# Mutations at the interface of a nanobody and a Sulfurimonas protein

The target was an N-terminal domain-containing protein from Sulfurimonas sp., possibly a single domain of it.

Target sequence: MQTQNNNTTEQRHYRKTVIELYTEAVDKVTSSRLSAQQVSASGNNFTGLNNNILANAQKELGYKSNVWFTEKQMQEQNLVQIDEDNYGVILFSTYLKDIEGTNRKEKALRFYKVFNKDALETIPL

Starting nanobody: QVQLQESGGGLVQAGGSLRLSCAASGTTSGITYMGWYRQAPGKERELVASIRSDGSTDYADSVKGRFTISRDNAKNTVYLQMNSLKPEDTAVYYCAVVGPNRYNPFLRVRYWGQGTQVTVSS

Folding the sequences together gives this model.
């Protein structure tokens, strides 16, 4: 991952690889078995591992809302964090990455962050 | 990160005036919004006045014509001039700013001051 990618200062702040983060998330979800439905700010249902990560986070952190915002969605809707130290919840996605020196592609794993609606507030206009 | 230092609260007779100040320090270049909120006993915290980086202001209806928000860009300080004070203005007044998150400067956070008590006696 180059500096123009999602390898931001926040990703390096965790000091863990995406694979390490993924493994930890799977272990936690497997032990908790929580699966209550979670919803994106755009109204789409989360599925699979990501849904269960969020179901677990919702219960563990005491959130009443099941709605989650990405950083981009927060910017688009003028939402700010209530607590500066809330790092959000890490979710995972896959993308197709060119295999160097070939015309083939392989799946690669990346992470992104979402923030519960209850951890956010609107900037008054 | 942004730190806020409030001053200017106190006890004043009805019809009097107070001037609240809030000085912001730290990463102040990213502040896009500064404002005052108040919370009276038994009530929810409410916006009193705000000023944005473009100079635009907004006021709660209950204070229009009596309160004036201003800022001193050189000092990173916001002021609330409160005139014609009424007992119903009695509250804890909080300074708030919106600025960059300490760990991710592209995210925004509302930072709060500690609050300053304003008590208006009749």
């Amino acid at each position: 991952m180059q500096t123009q990618n999602n390898n931001t200062t926040e990703q390096r702040h965790y000091r863990k690889t995406v694979i390490e983060l993924y493994t930890e998330a799977v272990d936690k979800v497997t032990s908790s078995r929580l699966s209550a439905q979670q919803v994106s700010a755009s109204g789409n249902n989360f599925t699979g591992l990501n849904n269960n990560i969020l179901a677990n986070a919702q219960k563990e952190l005491g959130y009443k809302s099941n709605v989650w915002f990405t950083e981009k969605q927060m910017q688009e809707q003028n939402l700010v964090q209530i607590d500066e130290d809330n790092y959000g919840v890490i979710l995972f996605s896959t993308y197709l990455k060119d295999i160097e020196g070939t015309n083939r592609k392989e799946k690669a794993l990346r992470f992104y962050k979402v923030f519960n609606k209850d951890a956010l507030e609107t900037i008054p206009l | 990160q942004v730190q806020l230092q409030e001053s200017g609260g106190g006890l004043v007779q009805a019809g009097g005036s107070l001037r609240l100040s809030c000085a912001a320090s730290g990463t102040t270049s990213g502040i896009t919004y500064m404002g005052w909120y108040r919370q009276a006993p038994g009530k929810e915290r409410e916006l009193v006045a705000s000023i944005r980086s473009d100079g635009s202001t907004d006021y709660a209806d209950s204070v229009k014509g009596r309160f004036t928000i201003s800022r001193d860009n050189a000092k990173n300080t916001v002021y609330l001039q409160m005139n014609s004070l009424k007992p119903e203005d009695t509250a804890v007044y909080y300074c708030a700013v919106v600025g960059p998150n300490r760990y991710n400067p592209f995210l925004r956070v509302r930072y709060w001051g500690q609050g300053t008590q304003v008590t208006v006696s009749s």

The target site comprised helical residues E71, M74 and Q75, strand residues including V80, Q81 and E121, and loop residues including E84, D85, Y87, F115 and I123 to L125. The nanobody approached it mainly through CDR3. Numbering is sequential along each chain, without an antibody scheme.

All structures and effects came from comparing computed models, and none was measured. Each round mutated the parent sequence, the best nanobody up to that point.

## 1. R110L

R110L in CDR3 was compared with the starting sequence, and predicted binding favored the variant, which became the parent. Leucine gave up the salt bridge to target E121 but still lay against that residue and kept the backbone hydrogen bond to target Q81. Binder L47 lost contact with target P124. The charge pair was evidently dispensable, although the contacts did not explain the gain.

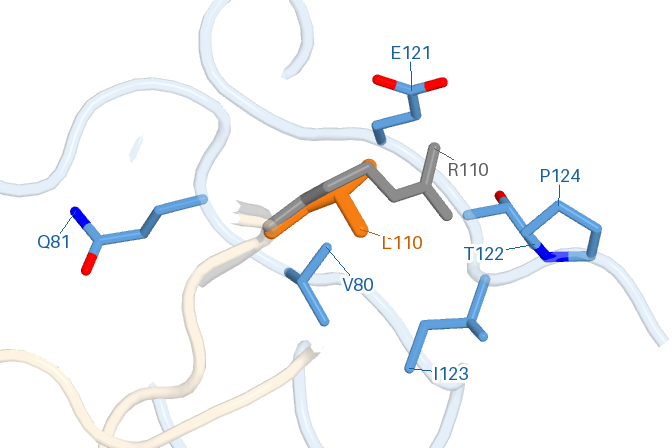
R110L near target V80, Q81 and E121, with the old side chain gray, the new one orange and target residues blue. In every panel, a dashed line is a polar contact in that particular model; some don't hold up in repeat predictions, and the text doesn't count them.

## 2. R102M

The CDR3 mutation R102M was modeled and appeared to impair binding severely. Arginine had formed salt bridges with target E84 and D85 and a backbone hydrogen bond to E84. The variant could not be placed reliably, suggesting that a long but neutral side chain was a poor substitute beside this acidic loop.

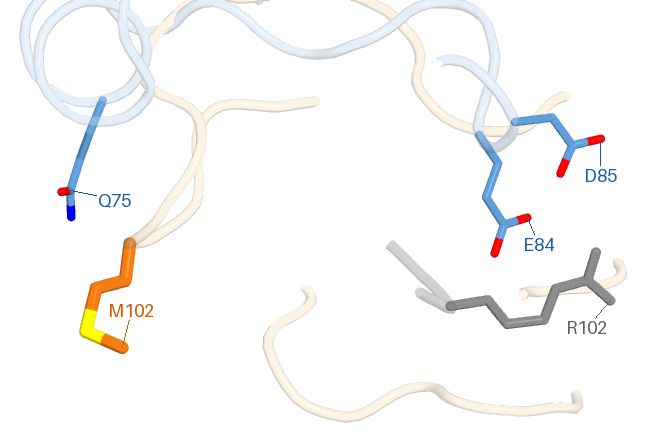
R102M overlaid on the parent's pose, near target E84 and D85.

## 3. N101T

With N101T in CDR3, the nanobody was predicted to bind far worse. Asparagine had hydrogen-bonded to target Q81 and the backbone of E84, and no dependable pose emerged without it. Threonine is also polar, but its short, branched side chain probably could not span these partners.

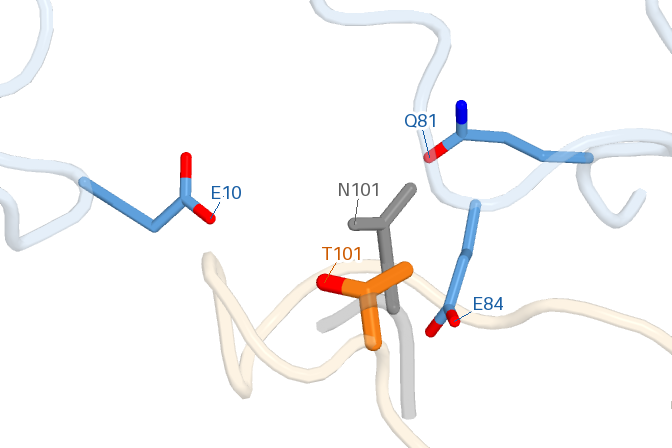
N101T near target E10, Q81 and E84.

## 4. N101T, L107V and R108Y

Against the parent, N101T with L107V and R108Y was at a large disadvantage in predicted binding. In the parent's CDR3, L107 rested against target E71, M74, Q81 and F115, while R108 touched target V80 and paired with the Q81 backbone. The variant's placement was uncertain. N101T alone had been similarly damaging, so little could be inferred about the other mutations.

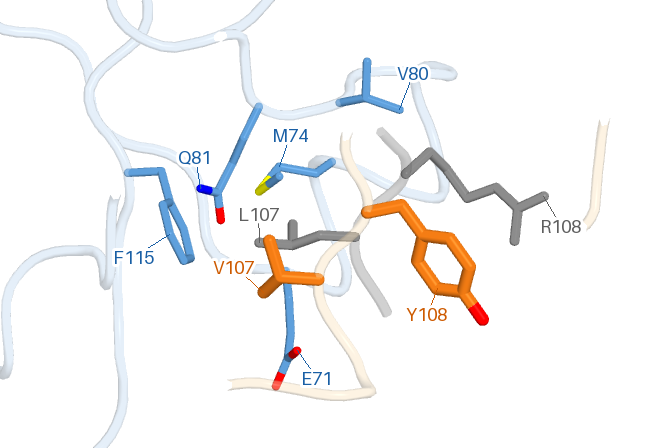
L107V and R108Y near target E71, M74, V80, Q81 and F115.

## 5. N101D, R102Y and Y103F

N101D, R102Y and Y103F were modeled together and appeared to weaken binding greatly, leaving no reliable pose. Binder Y103 had contacted target D85 and Y87 and hydrogen-bonded to D85. The mutations removed its hydroxyl, neutralized position 102 and introduced a negative charge at 101. Each plausibly suited the acidic target loop poorly, but their effects were not separated.

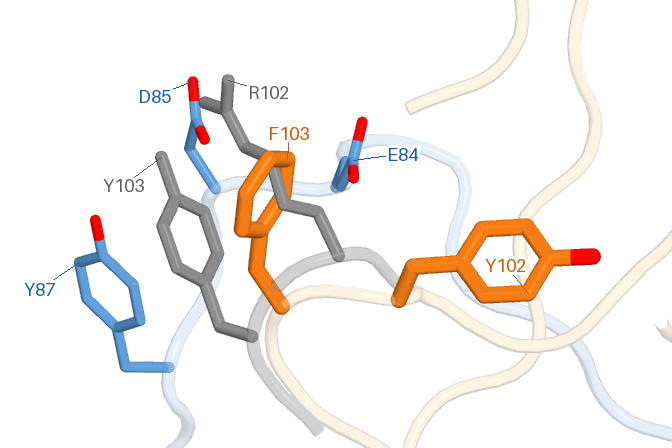
Y103F and R102Y overlaid on the parent's pose, near target E84, D85 and Y87.

## 6. Y33H

As for Y33H in CDR1, predicted binding ended up much worse. Tyrosine had leaned against target I123, whereas the variant found no convincing orientation. The smaller, more polar histidine ring may have covered this hydrophobic residue inadequately.

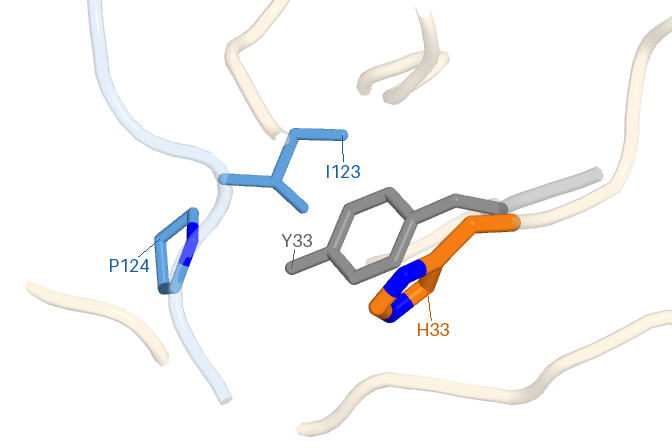
Y33H overlaid on the parent's pose, near target I123 and P124.

## 7. N101P, Y103T and R108K

The comparison of N101P, Y103T and R108K with the parent strongly favored the parent in predicted binding. The variant's pose was unresolved. Proline removed the amide that bonded to target Q81 and E84, threonine removed the ring beside target Y87, and lysine preserved the charge at 108. Losing N101 could have sufficed, but no mutation was isolated.

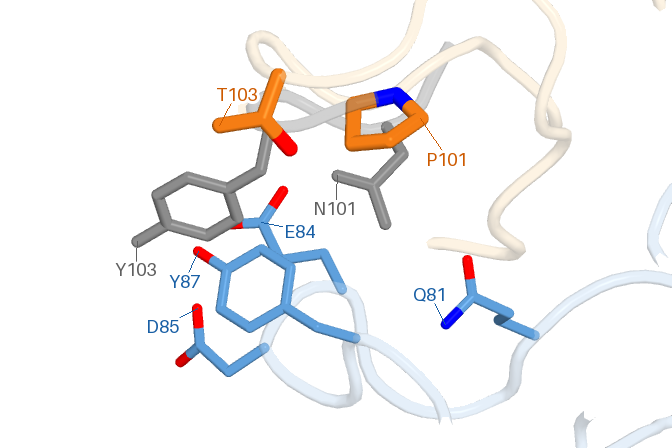
Y103T and N101P near target Q81, E84, D85 and Y87.

## 8. R102F

In the model, R102F appeared to impair binding. Phenylalanine only grazed target E84, the salt bridges and backbone hydrogen bond disappeared, and binder Y103 lost its contacts with target D85. The penalty was smaller than with methionine, but both results pointed to a preference for positive charge here.

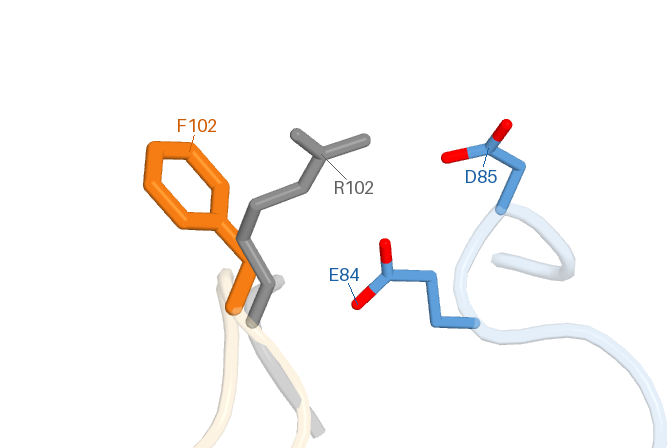
R102F near target E84 and D85.

## 9. R52T, D58Q and Y111T

With R52T and D58Q in CDR2 and Y111T in CDR3, the nanobody was predicted to bind about as well as before, and the parent was retained. T52 lost arginine's marginal contact with target P124 and L125, while Q58 added a hydrogen bond to the L125 backbone. T111 no longer held target E84, which binder Q1 now touched. These gains and losses may have offset one another.

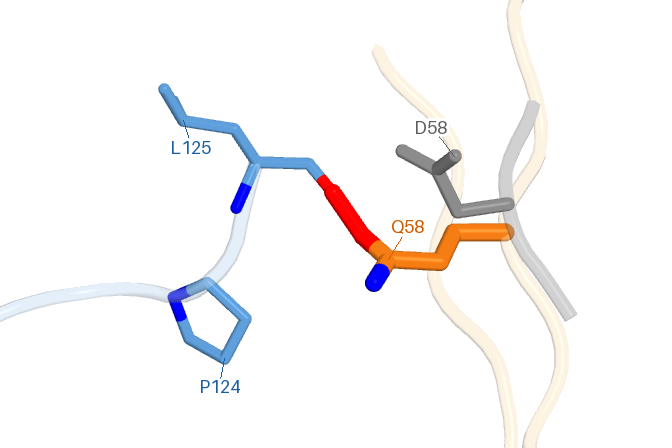
D58Q near target P124 and L125.

## 10. Y103S, L107P and Y111F

Y103S, L107P and Y111F, set against the parent, fell far behind in predicted binding and gave no trustworthy pose. Serine removed the ring beside target Y87, and phenylalanine removed the hydroxyl available to target E84. Proline may have distorted CDR3 where leucine had met target M74 and F115. The individual contributions remained unknown.

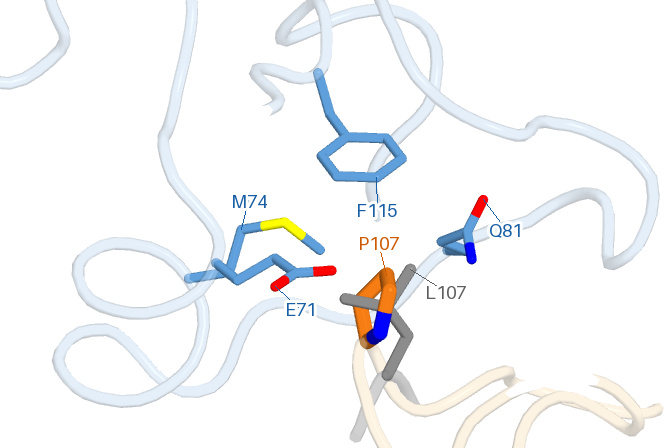
L107P near target E71, M74, Q81 and F115.

## 11. N101H

Modeling N101H indicated a severe loss of binding, with no well-defined complex. Histidine can donate and accept hydrogen bonds, but its bulkier ring presumably could not reproduce asparagine's link between target Q81 and the E84 backbone.

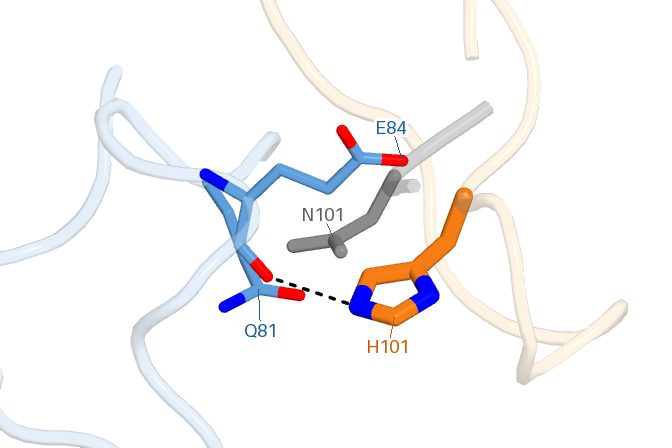
N101H near target Q81 and E84.

## 12. R52L

As for R52L, predicted binding stayed about the same, and the parent was kept. Arginine had only brushed target P124 and L125, and leucine made no persistent contact. Binder Y103 also stopped resting against target D85. Position 52 seemed to contribute little in this parent.

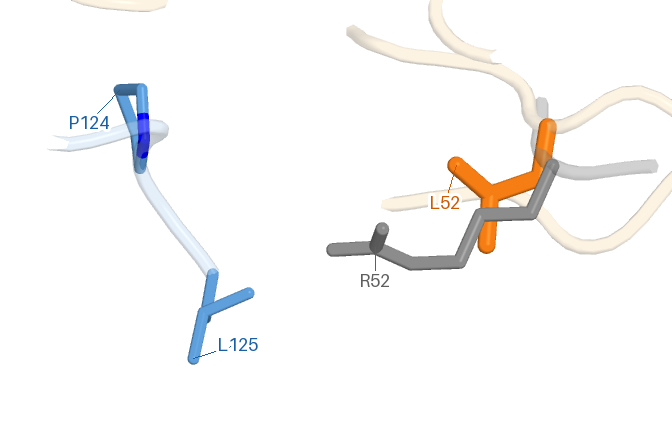
R52L near target P124 and L125.

## 13. F106L

F106L in CDR3 held the advantage over the parent in predicted binding and was carried forward. Phenylalanine had no stable target contact in that parent, whereas L106 formed a backbone hydrogen bond to target Q75. Binder L47 regained target P124. The starting design had shown both contacts with F106, so the gain may have reflected loop positioning more than a need for leucine.

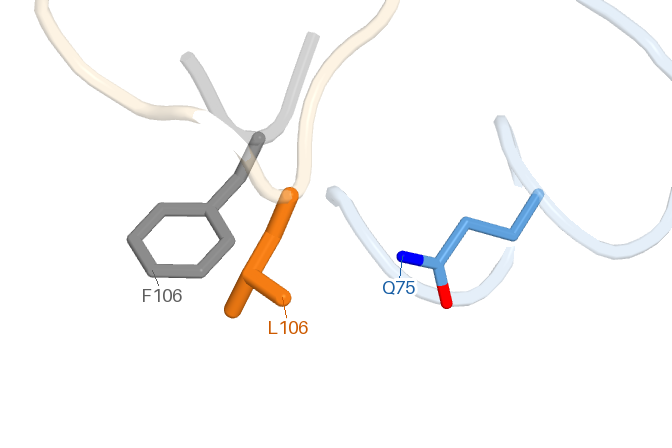
F106L near target Q75.

## 14. R102T, L107K and V109Q

R102T, L107K and V109Q were modeled as a set and appeared to impair binding greatly. No credible pose remained. The set removed the salt bridge to target E84, put a charge beside hydrophobic target M74 and F115, and replaced the compact valine against target Q81 and E84 with a longer polar residue. Any of these could have contributed.

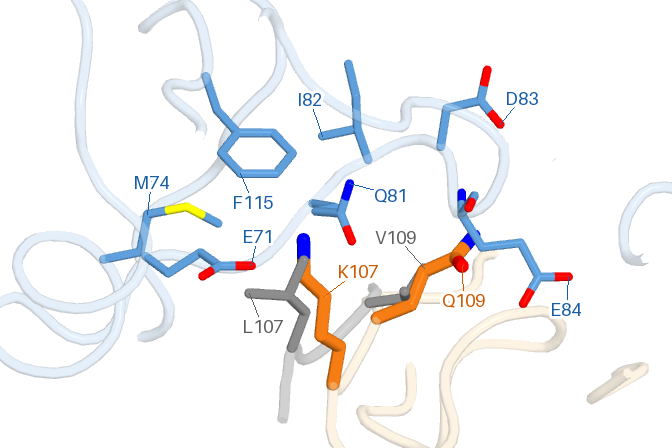
L107K and V109Q overlaid on the parent's pose, near target M74, Q81, E84 and F115.

## 15. Y33W, L107V and V109A

With Y33W, L107V and V109A, the nanobody was predicted to bind better, and this variant became the parent. Tryptophan retained target I123 and also reached L125. V107 lost target F115 but kept E71, M74 and Q81, while A109 lost Q81 but kept E84. Binder R45 gained a salt bridge to target E121, and binder L106 and L110 newly touched target E71 and V80, respectively.

A broader ring and smaller CDR3 side chains may have allowed a closer fit, although no single mutation could be credited.

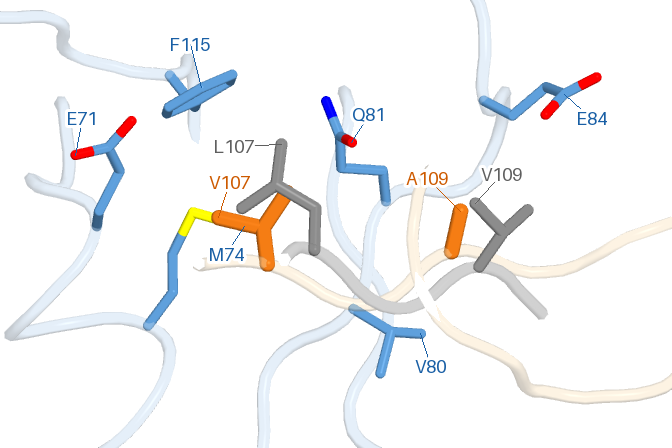
L107V and V109A near target E71, M74, Q81, E84 and F115.

## 16. L106F, R108K and Y111F

Compared with the parent, L106F with R108K and Y111F had the advantage in predicted binding and was adopted. The restored F106 kept leucine's contacts with target E71 and Q75, and K108 preserved those with target V80 and the Q81 backbone. F111 still lay against target E84, without tyrosine's hydrogen bond.

Elsewhere, binder R102 regained its backbone bond to target E84, Y103 met that same glutamate, and A109 reached target Q81, while R45 lost its salt bridge. The combination may have seated CDR3 better, but the responsible mutation was not identified.

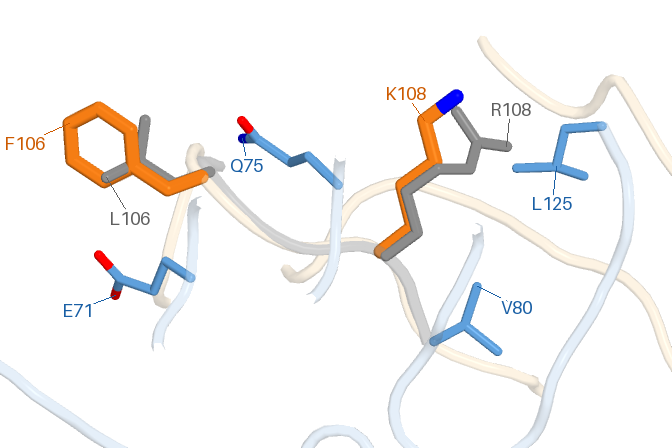
L106F and R108K near target E71, Q75 and V80.

## 17. N101K

When modeled, N101K appeared to weaken binding greatly. Lysine still hydrogen-bonded to target Q81 but engaged the backbone of target N86 instead of E84. Binder R102 lost its salt bridge and backbone bond to E84, and Y103 lost contact with it too. The longer side chain probably shifted this part of CDR3, outweighing any benefit of its charge.

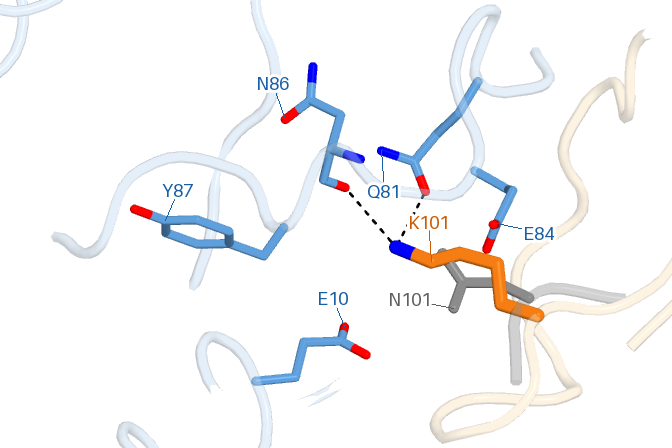
N101K, with the parent overlaid on the variant's pose, near target Q81, E84 and N86.

## Final design and target preferences

The best design came from round 16 and carried Y33W, L107V, R108K, V109A, R110L and Y111F. It had a confidently modeled interface and was predicted to bind far better than the starting nanobody.

Final sequence: QVQLQESGGGLVQAGGSLRLSCAASGTTSGITWMGWYRQAPGKERELVASIRSDGSTDYADSVKGRFTISRDNAKNTVYLQMNSLKPEDTAVYYCAVVGPNRYNPFVKALFWGQGTQVTVSS

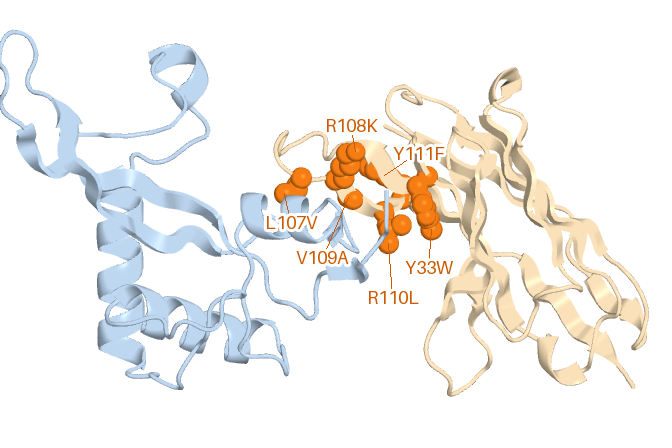
The final complex, with the target pale blue, the nanobody pale orange and side chains differing from the start as orange spheres.

The predictions favored an interface centered on target Q81 and E84. Binder position 101 called for asparagine to bridge them, and 102 for arginine to pair with E84, with Y103 retained against target E84 and Y87. Binder 108 and 110 bonded to Q81 through their backbones and accommodated lysine and leucine. Binder N104 hydrogen-bonded to target E71, and either phenylalanine or leucine served at 106.

Around this core, the models favored a large aromatic residue at binder 33 against target I123 and accepted compact nonpolar residues at 107 and 109. Neither a positive charge at 110 nor a hydroxyl at 111 was required. The predictions argued most clearly against replacing N101, neutralizing R102 or placing histidine at 33. Proline or lysine at 107 and small polar residues at 103 were also suspect, although tested only in combinations.